# Side-chain substitutions in a minibinder against a phosphopantetheine-binding protein

The target was a phosphopantetheine-binding protein from an unclassified Streptomyces, possibly a single domain of it.

Target sequence: MVSSGNTVGGPTTEEMLRIIWQDVLEVPRVEYSDNFFDLGGHSVLLHTVREEMRTRMGADVPLTDLFTYPTIDAVAAHLRDQRGVSDGPVR

Starting minibinder: MKELLRRLEELKKEFEEFVFEYGYLFEGVPKKMLKHLYEDLTNFIEKVKNETFSEEEKKKAEITYEGLKDFFEELKEMAEKYKKELEAQ

The two are predicted to dock like this:
């Protein structure tokens, strides 16, 4: 599984979000198209998701974005759009 | 816990006043945000009133309060945006 000598990319944005959502919602499996609120999510749990995203992914988004994009696919796409737009002049 | 309950009840009162004044600006998914915050505030206040909290649970309760407050602050920002959009038509 681990490749020596070559760096294989770590988990995708979607895979990290899946791990976070499964941990926070305490469910064994989340599909990328599942709606967070259909799985039993609520705004208190979204706060926990946001904290996990910040600490484990380095991603910081408003809670209202997580409400607006309630699937892993939607969040991941939103994060990629922000990165492209937010790639500022200072690095 | 009495101080946390006071802060929660004040936050809920402020939220209720906000919904009365600005709730008409919210439709669709944003309107669901209002419903969820109201339910979460109500449920958490009831929990704080009726249950005994360990020291660990008290620390988590402070974090929960901050999350609810942050959500409300974001909703206030959304309402300001919607007002500007409405006034710009």
């Amino acid at each position: 599984m681990v490749s020596s000598g070559n760096t294989v990319g770590g988990p995708t944005t979607e895979e990290m979000l899946r791990i976070i959502w499964q941990d926070v919602l305490e469910v064994p499996r989340v599909e990328y198209s599942d709606n967070f609120f259909d799985l039993g999510g609520h705004s208190v749990l979204l706060h926990t998701v946001r904290e996990e995203m910040r600490t484990r992914m380095g991603a910081d988004v408003p809670l209202t974005d997580l409400f607006t994009y309630p699937t892993i696919d939607a969040v991941a796409a939103h994060l990629r759009d922000q990165r492209g737009v937010s790639d500022g002049p200072v690095r | 816990m009495k101080e946390l309950l006071r802060r929660l009840e004040e936050l809920k009162k402020e939220f209720e006043e906000f919904v009365f004044e600005y709730g008409y600006l919210f439709e669709g998914v944003p309107k669901k945000m209002l419903k969820h915050l109201y339910e979460d505030l109500t449920n958490f206040i009831e929990k704080v009133k009726n249950e005994t909290f360990s020291e660990e649970e008290k620390k988590k309760a402070e974090i929960t309060y901050e999350g609810l407050k942050d959500f409300f602050e974001e909703l206030k920002e959304m309402a300001e945006k919607y007002k500007k959009e409405l006034e710009a038509q």

All structures and changes in binding described here came from computation, and none was measured.

## Helix 2 and the edges of the site

The first mutant was M33->L, in helix 2 of the binder, where the methionine lay against the target's T64 and F67. It scored below the starting design, which remained the running best. Leucine reached the same target residues, but the binder's E74 lost a hydrogen bond to target T64. Although both side chains are hydrophobic, branched leucine may have fitted this spot less well than slender, flexible methionine.

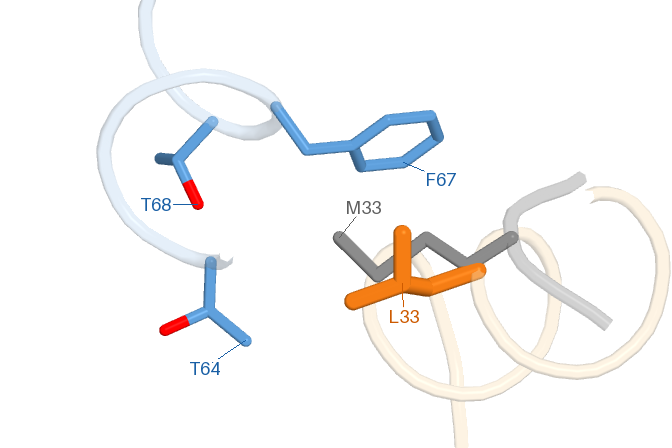
M33->L is shown with target T64, F67 and T68, with the old side chain in gray, the new one in orange and target residues in blue. Here and below, any dashes link polar atoms that lie close in one sampled model; the description keeps to bonds found in a majority of the models.

K12->R/L41->M changed one binder residue in helix 1 and one in helix 2, neither in steady contact with the target. Predicted binding was stronger, and this mutant became the running best. The new side chains also stayed clear of the target, and binder D40 lost its contact with target V44. The contacts did not explain the gain, and neither substitution could be credited alone.

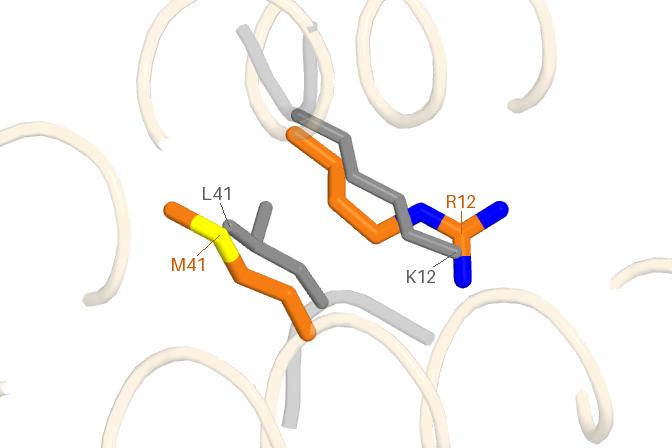
K12->R/L41->M is shown, with no target residue near enough to draw.

In the binder's helix 3, E66->Q/L68->I replaced a glutamate that grazed target H47 and a leucine that rested on target V44. The prediction was about level with the running best, so neither was kept. Isoleucine preserved the V44 contact, while glutamine had no steady partner. This suggested that either aliphatic shape could cover V44 and that the charge at position 66 mattered little.

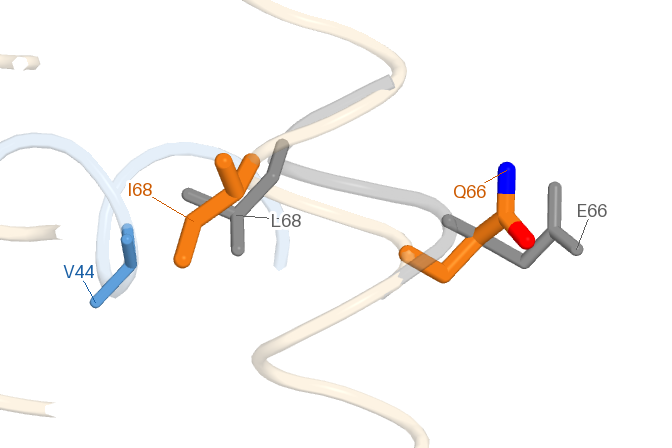
L68->I/E66->Q is shown with target V44.

## The surface around target L63, T64 and F67

K32->R/F71->S altered a binder lysine that lay along target F67 and a helix 3 phenylalanine that spanned the target's S43, L63, T64 and F67. The mutant came out far behind in the prediction and was discarded. It could not be placed reliably on the target, so no new contacts could be assigned. Trading a broad aromatic ring for a small polar group was the likelier cause, although the arginine may have contributed.

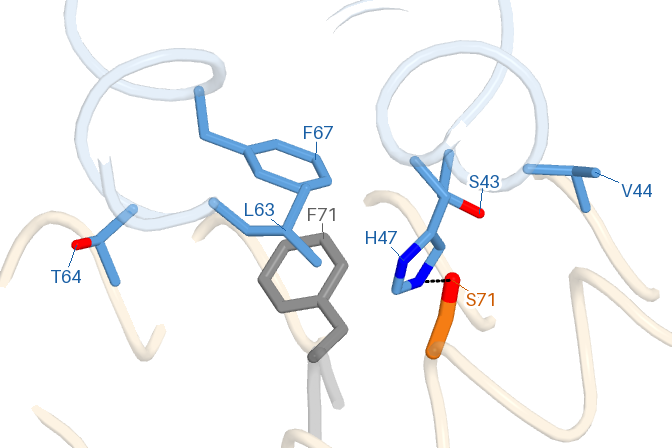
F71->S is shown with target S43, V44, H47, L63, T64 and F67.

F71->Y/L75->Q added a hydroxyl to the same binder ring and replaced a nearby leucine that only brushed target T64. The predicted loss was large, and the running best stood. Again the binding position was uncertain. A hydroxyl buried without a hydrogen-bond partner is costly, which could explain the result, but the polar glutamine might also have disturbed the binder's own packing.

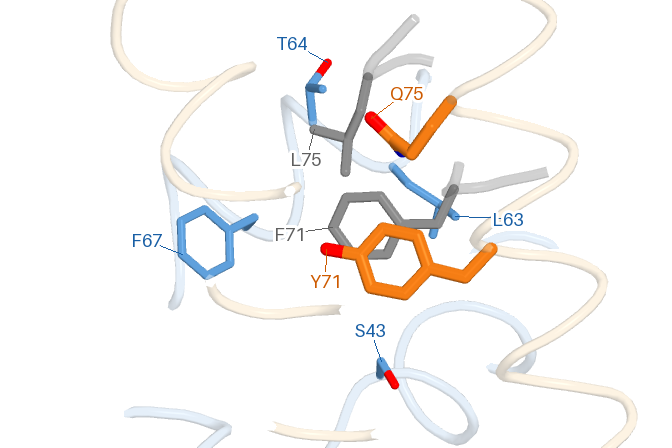
F71->Y/L75->Q is shown with target S43, L63, T64 and F67.

M33->N returned to the binder methionine that met target T64 and F67. This mutant scored far below the running best and was dropped. No dependable arrangement of the complex emerged. Asparagine is short and polar, and together with the leucine result this suggested that the position needed both the reach and the nonpolar character of methionine.

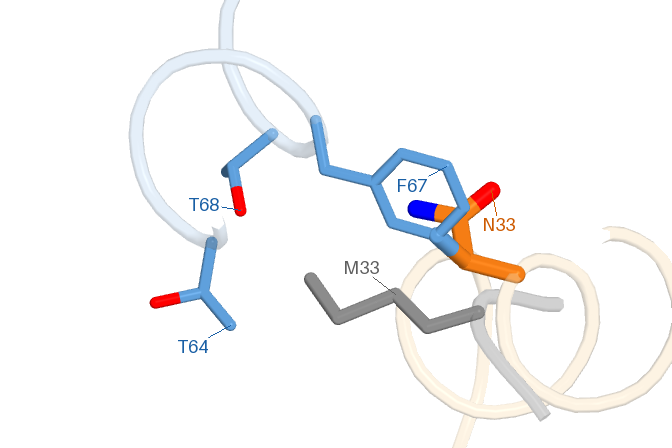
M33->N is shown with target T64, F67 and T68.

## Between target F67, V44 and H47

In H36->D/T64->R, the original binder histidine touched target F67, and the binder's own T64, in helix 3, touched target V44. The modelled interface deteriorated, and the pair was not kept. Both contacts survived, and the aspartate even added a hydrogen bond to target S43. Placing charged groups beside nonpolar side chains may have cost more than that bond returned, though the two substitutions could not be separated.

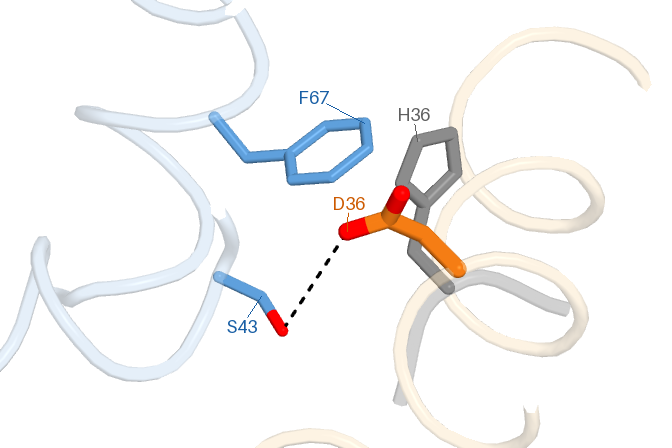
H36->D is shown with target S43 and F67.

K32->M/T64->A replaced the binder lysine against target F67 and the binder threonine against target V44. This mutant came out ahead in the prediction and became the running best. Methionine and alanine touched the same partners as their predecessors. Each removed a charged or polar group next to a hydrophobic target residue, a plausible source of the gain, but their separate shares were unknown.

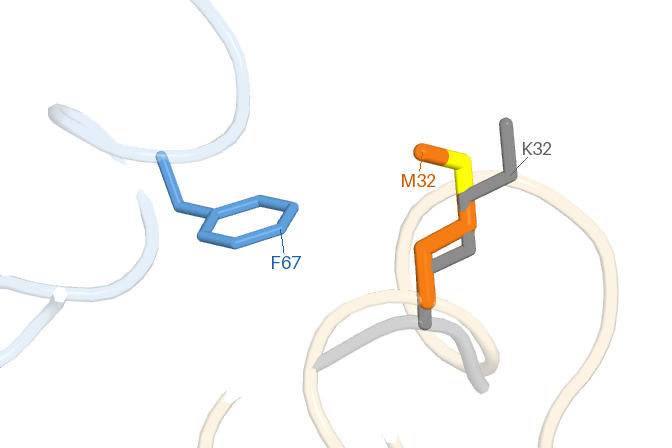
K32->M is shown with target F67.

I63->L exchanged isomers at a binder position in helix 3 that barely reached target H47. Predicted binding was essentially unchanged, and isoleucine stayed. Leucine made the same glancing contact, probably too marginal for the branching of the side chain to matter.

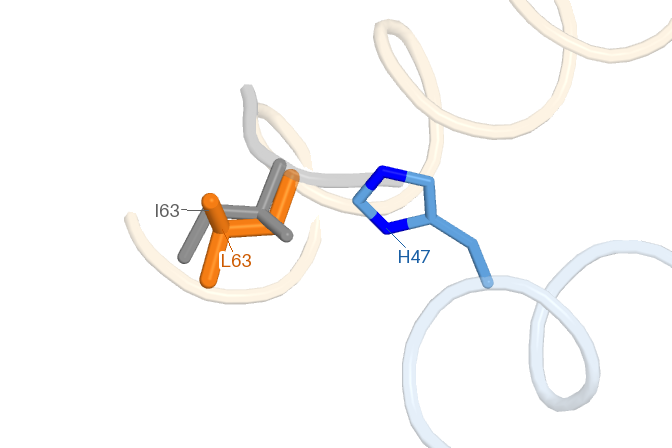
I63->L is shown with target H47.

## Binder side chains facing target F67 and S43

V29->A shortened a valine in the binder's helix 2 that sat against target F67. Predicted binding was far weaker, so valine was retained. Alanine made no steady contact with the target, and a new hydrogen bond between binder D70 and target H47 did not compensate. Because this substitution was made alone, it was good evidence that the valine mattered, probably by helping to cover the F67 ring.

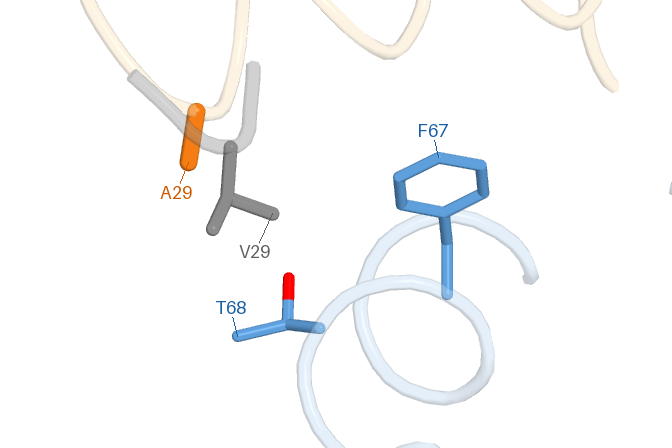
V29->A is shown with target F67 and T68.

V29->W/L37->Y enlarged that valine and a helix 2 leucine that skimmed target S43. The result was a large predicted loss, and the mutant was set aside. Tryptophan reached target F67 and T68, tyrosine still only skimmed S43, and binder D40 settled against S43. However, binder M32 lost its contact with F67, and binder A64 lost its contact with target V44. The added bulk may have pushed the binder out of its close fit.

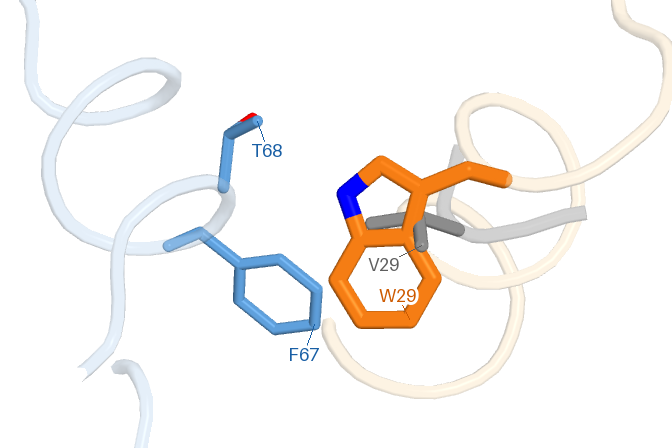
V29->W is shown with target F67 and T68.

D40->H/F71->L changed the binder aspartate that hydrogen-bonded to the side chain and backbone of target S43, along with the phenylalanine covering target S43, L63, T64 and F67. It scored far below the running best and was not carried forward. The prediction gave no trustworthy placement. Histidine probably could not reproduce the carboxylate's hydrogen bonds, and leucine offers less surface than phenylalanine, so either could have been responsible.

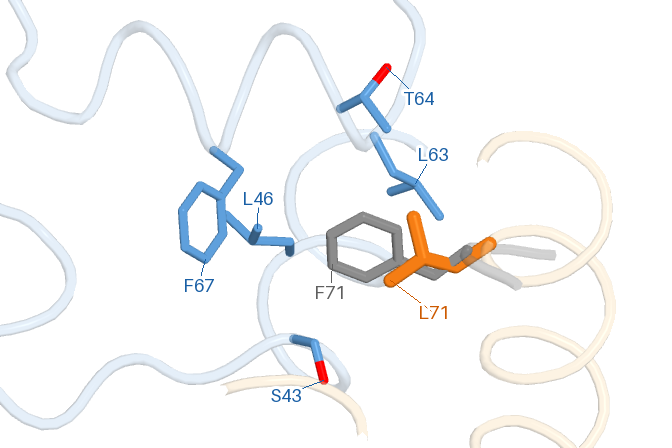
F71->L is shown with target S43, L46, L63, T64 and F67, with the mutant laid onto the earlier design's pose.

## The rim and the helix 2 face

F44->Y added a hydroxyl to a phenylalanine in the binder's helix 2 that had no steady target contact. The modelled interface improved, making this the running best. Tyrosine just reached target V44, and binder D40 now nestled against target S43 while keeping its hydrogen bonds. The tyrosine may have subtly tightened this edge, although such small changes in contact gave only a partial explanation.

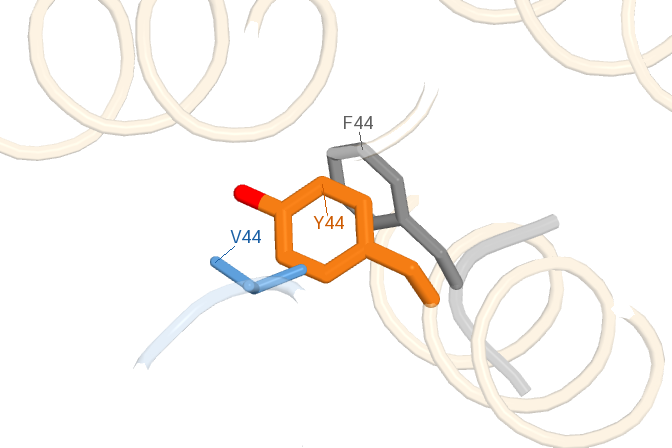
F44->Y is shown with target V44.

M33->A/H36->W shrank the binder methionine touching target T64 and F67 and enlarged the binder histidine touching F67. This mutant fell far behind in the prediction, and both were discarded. Alanine kept F67 but lost T64, while tryptophan touched F67 and extended to target F37. The loss agreed with the earlier preference for methionine at position 33, though crowding by tryptophan could not be excluded.

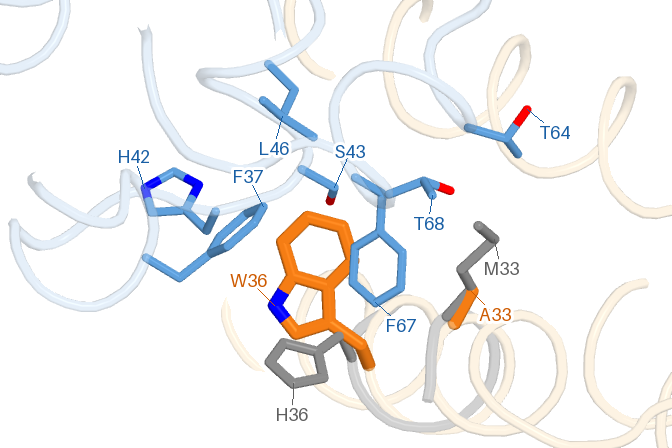
M33->A/H36->W is shown with target F37, H42, S43, L46, T64, F67 and T68.

S54->N changed a binder loop residue with no steady contact to the target. It scored about the same as the running best and was not adopted. Asparagine found no partner either, and one small polar residue presumably served as well as another there.

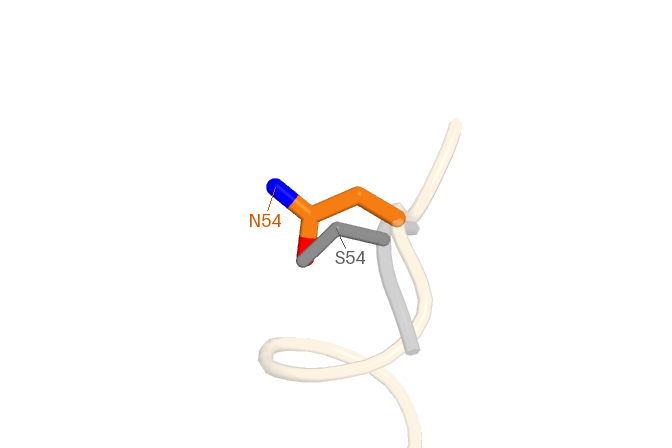
S54->N is shown, with no target residue within drawing range.

E27->K/D70->A reversed the charge of a binder loop residue that made no steady target contact and removed a helix 3 aspartate that formed a salt bridge with target R50. The prediction hardly moved, so the running best stayed. Lysine made no steady contact, and alanine only brushed target H47 and L63. The lost salt bridge seemed dispensable, perhaps because binder E74 also paired with R50, unless the two substitutions offset each other.

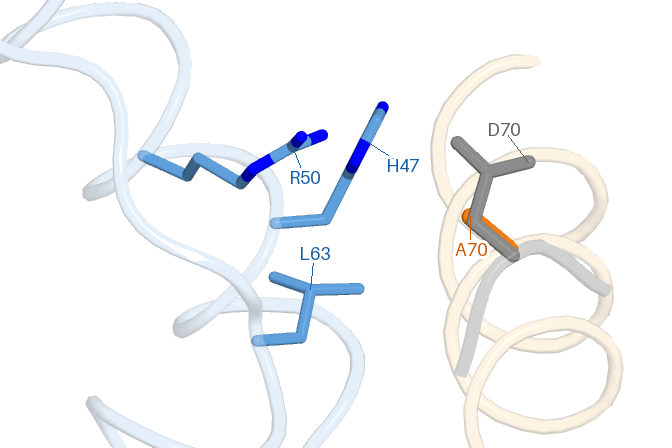
D70->A is shown with target H47, R50 and L63.

## The interface as a whole

The best design overall carried K12->R/K32->M/L41->M/F44->Y/T64->A. It scored far above the starting design, and its interface was predicted with confidence.

Final minibinder: MKELLRRLEELRKEFEEFVFEYGYLFEGVPKMMLKHLYEDMTNYIEKVKNETFSEEEKKKAEIAYEGLKDFFEELKEMAEKYKKELEAQ

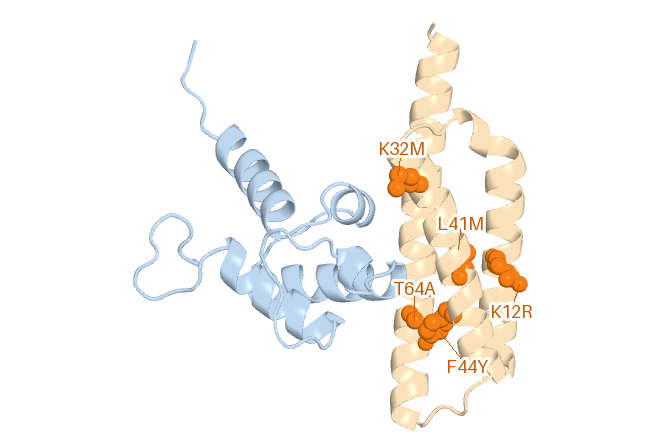
The final complex is shown with the target in pale blue, the binder in pale orange and the side chains that differ from the start as orange spheres.

The predictions favored close, mostly nonpolar coverage of target F67 and the neighboring L63 and T64. On the binder, this meant valine at position 29, methionine at 33 and phenylalanine at 71, with M32 and H36 also against F67 and M78 against T64. The evidence was cleanest for positions 29 and 33, since F71 was only ever changed alongside another residue. Near target V44, the favored binder residues were alanine at 64, leucine or isoleucine at 68, and tyrosine at 44.

The modelled polar anchors were binder D40, hydrogen-bonded to target S43, and binder E74, which bridged to target R50 and hydrogen-bonded to target L63 and T64. Both carboxylates looked worth keeping, although D40 was never changed alone and E74 was never changed at all. Binder positions 54, 63, 66 and 70 appeared more tolerant.

The predictions argued against shortening the binder's V29 or M33, adding polar or charged groups at the hydrophobic contacts, and crowding target F67 with tryptophan. An extra hydrogen bond or a longer reach did not rescue mutants that disturbed this fit.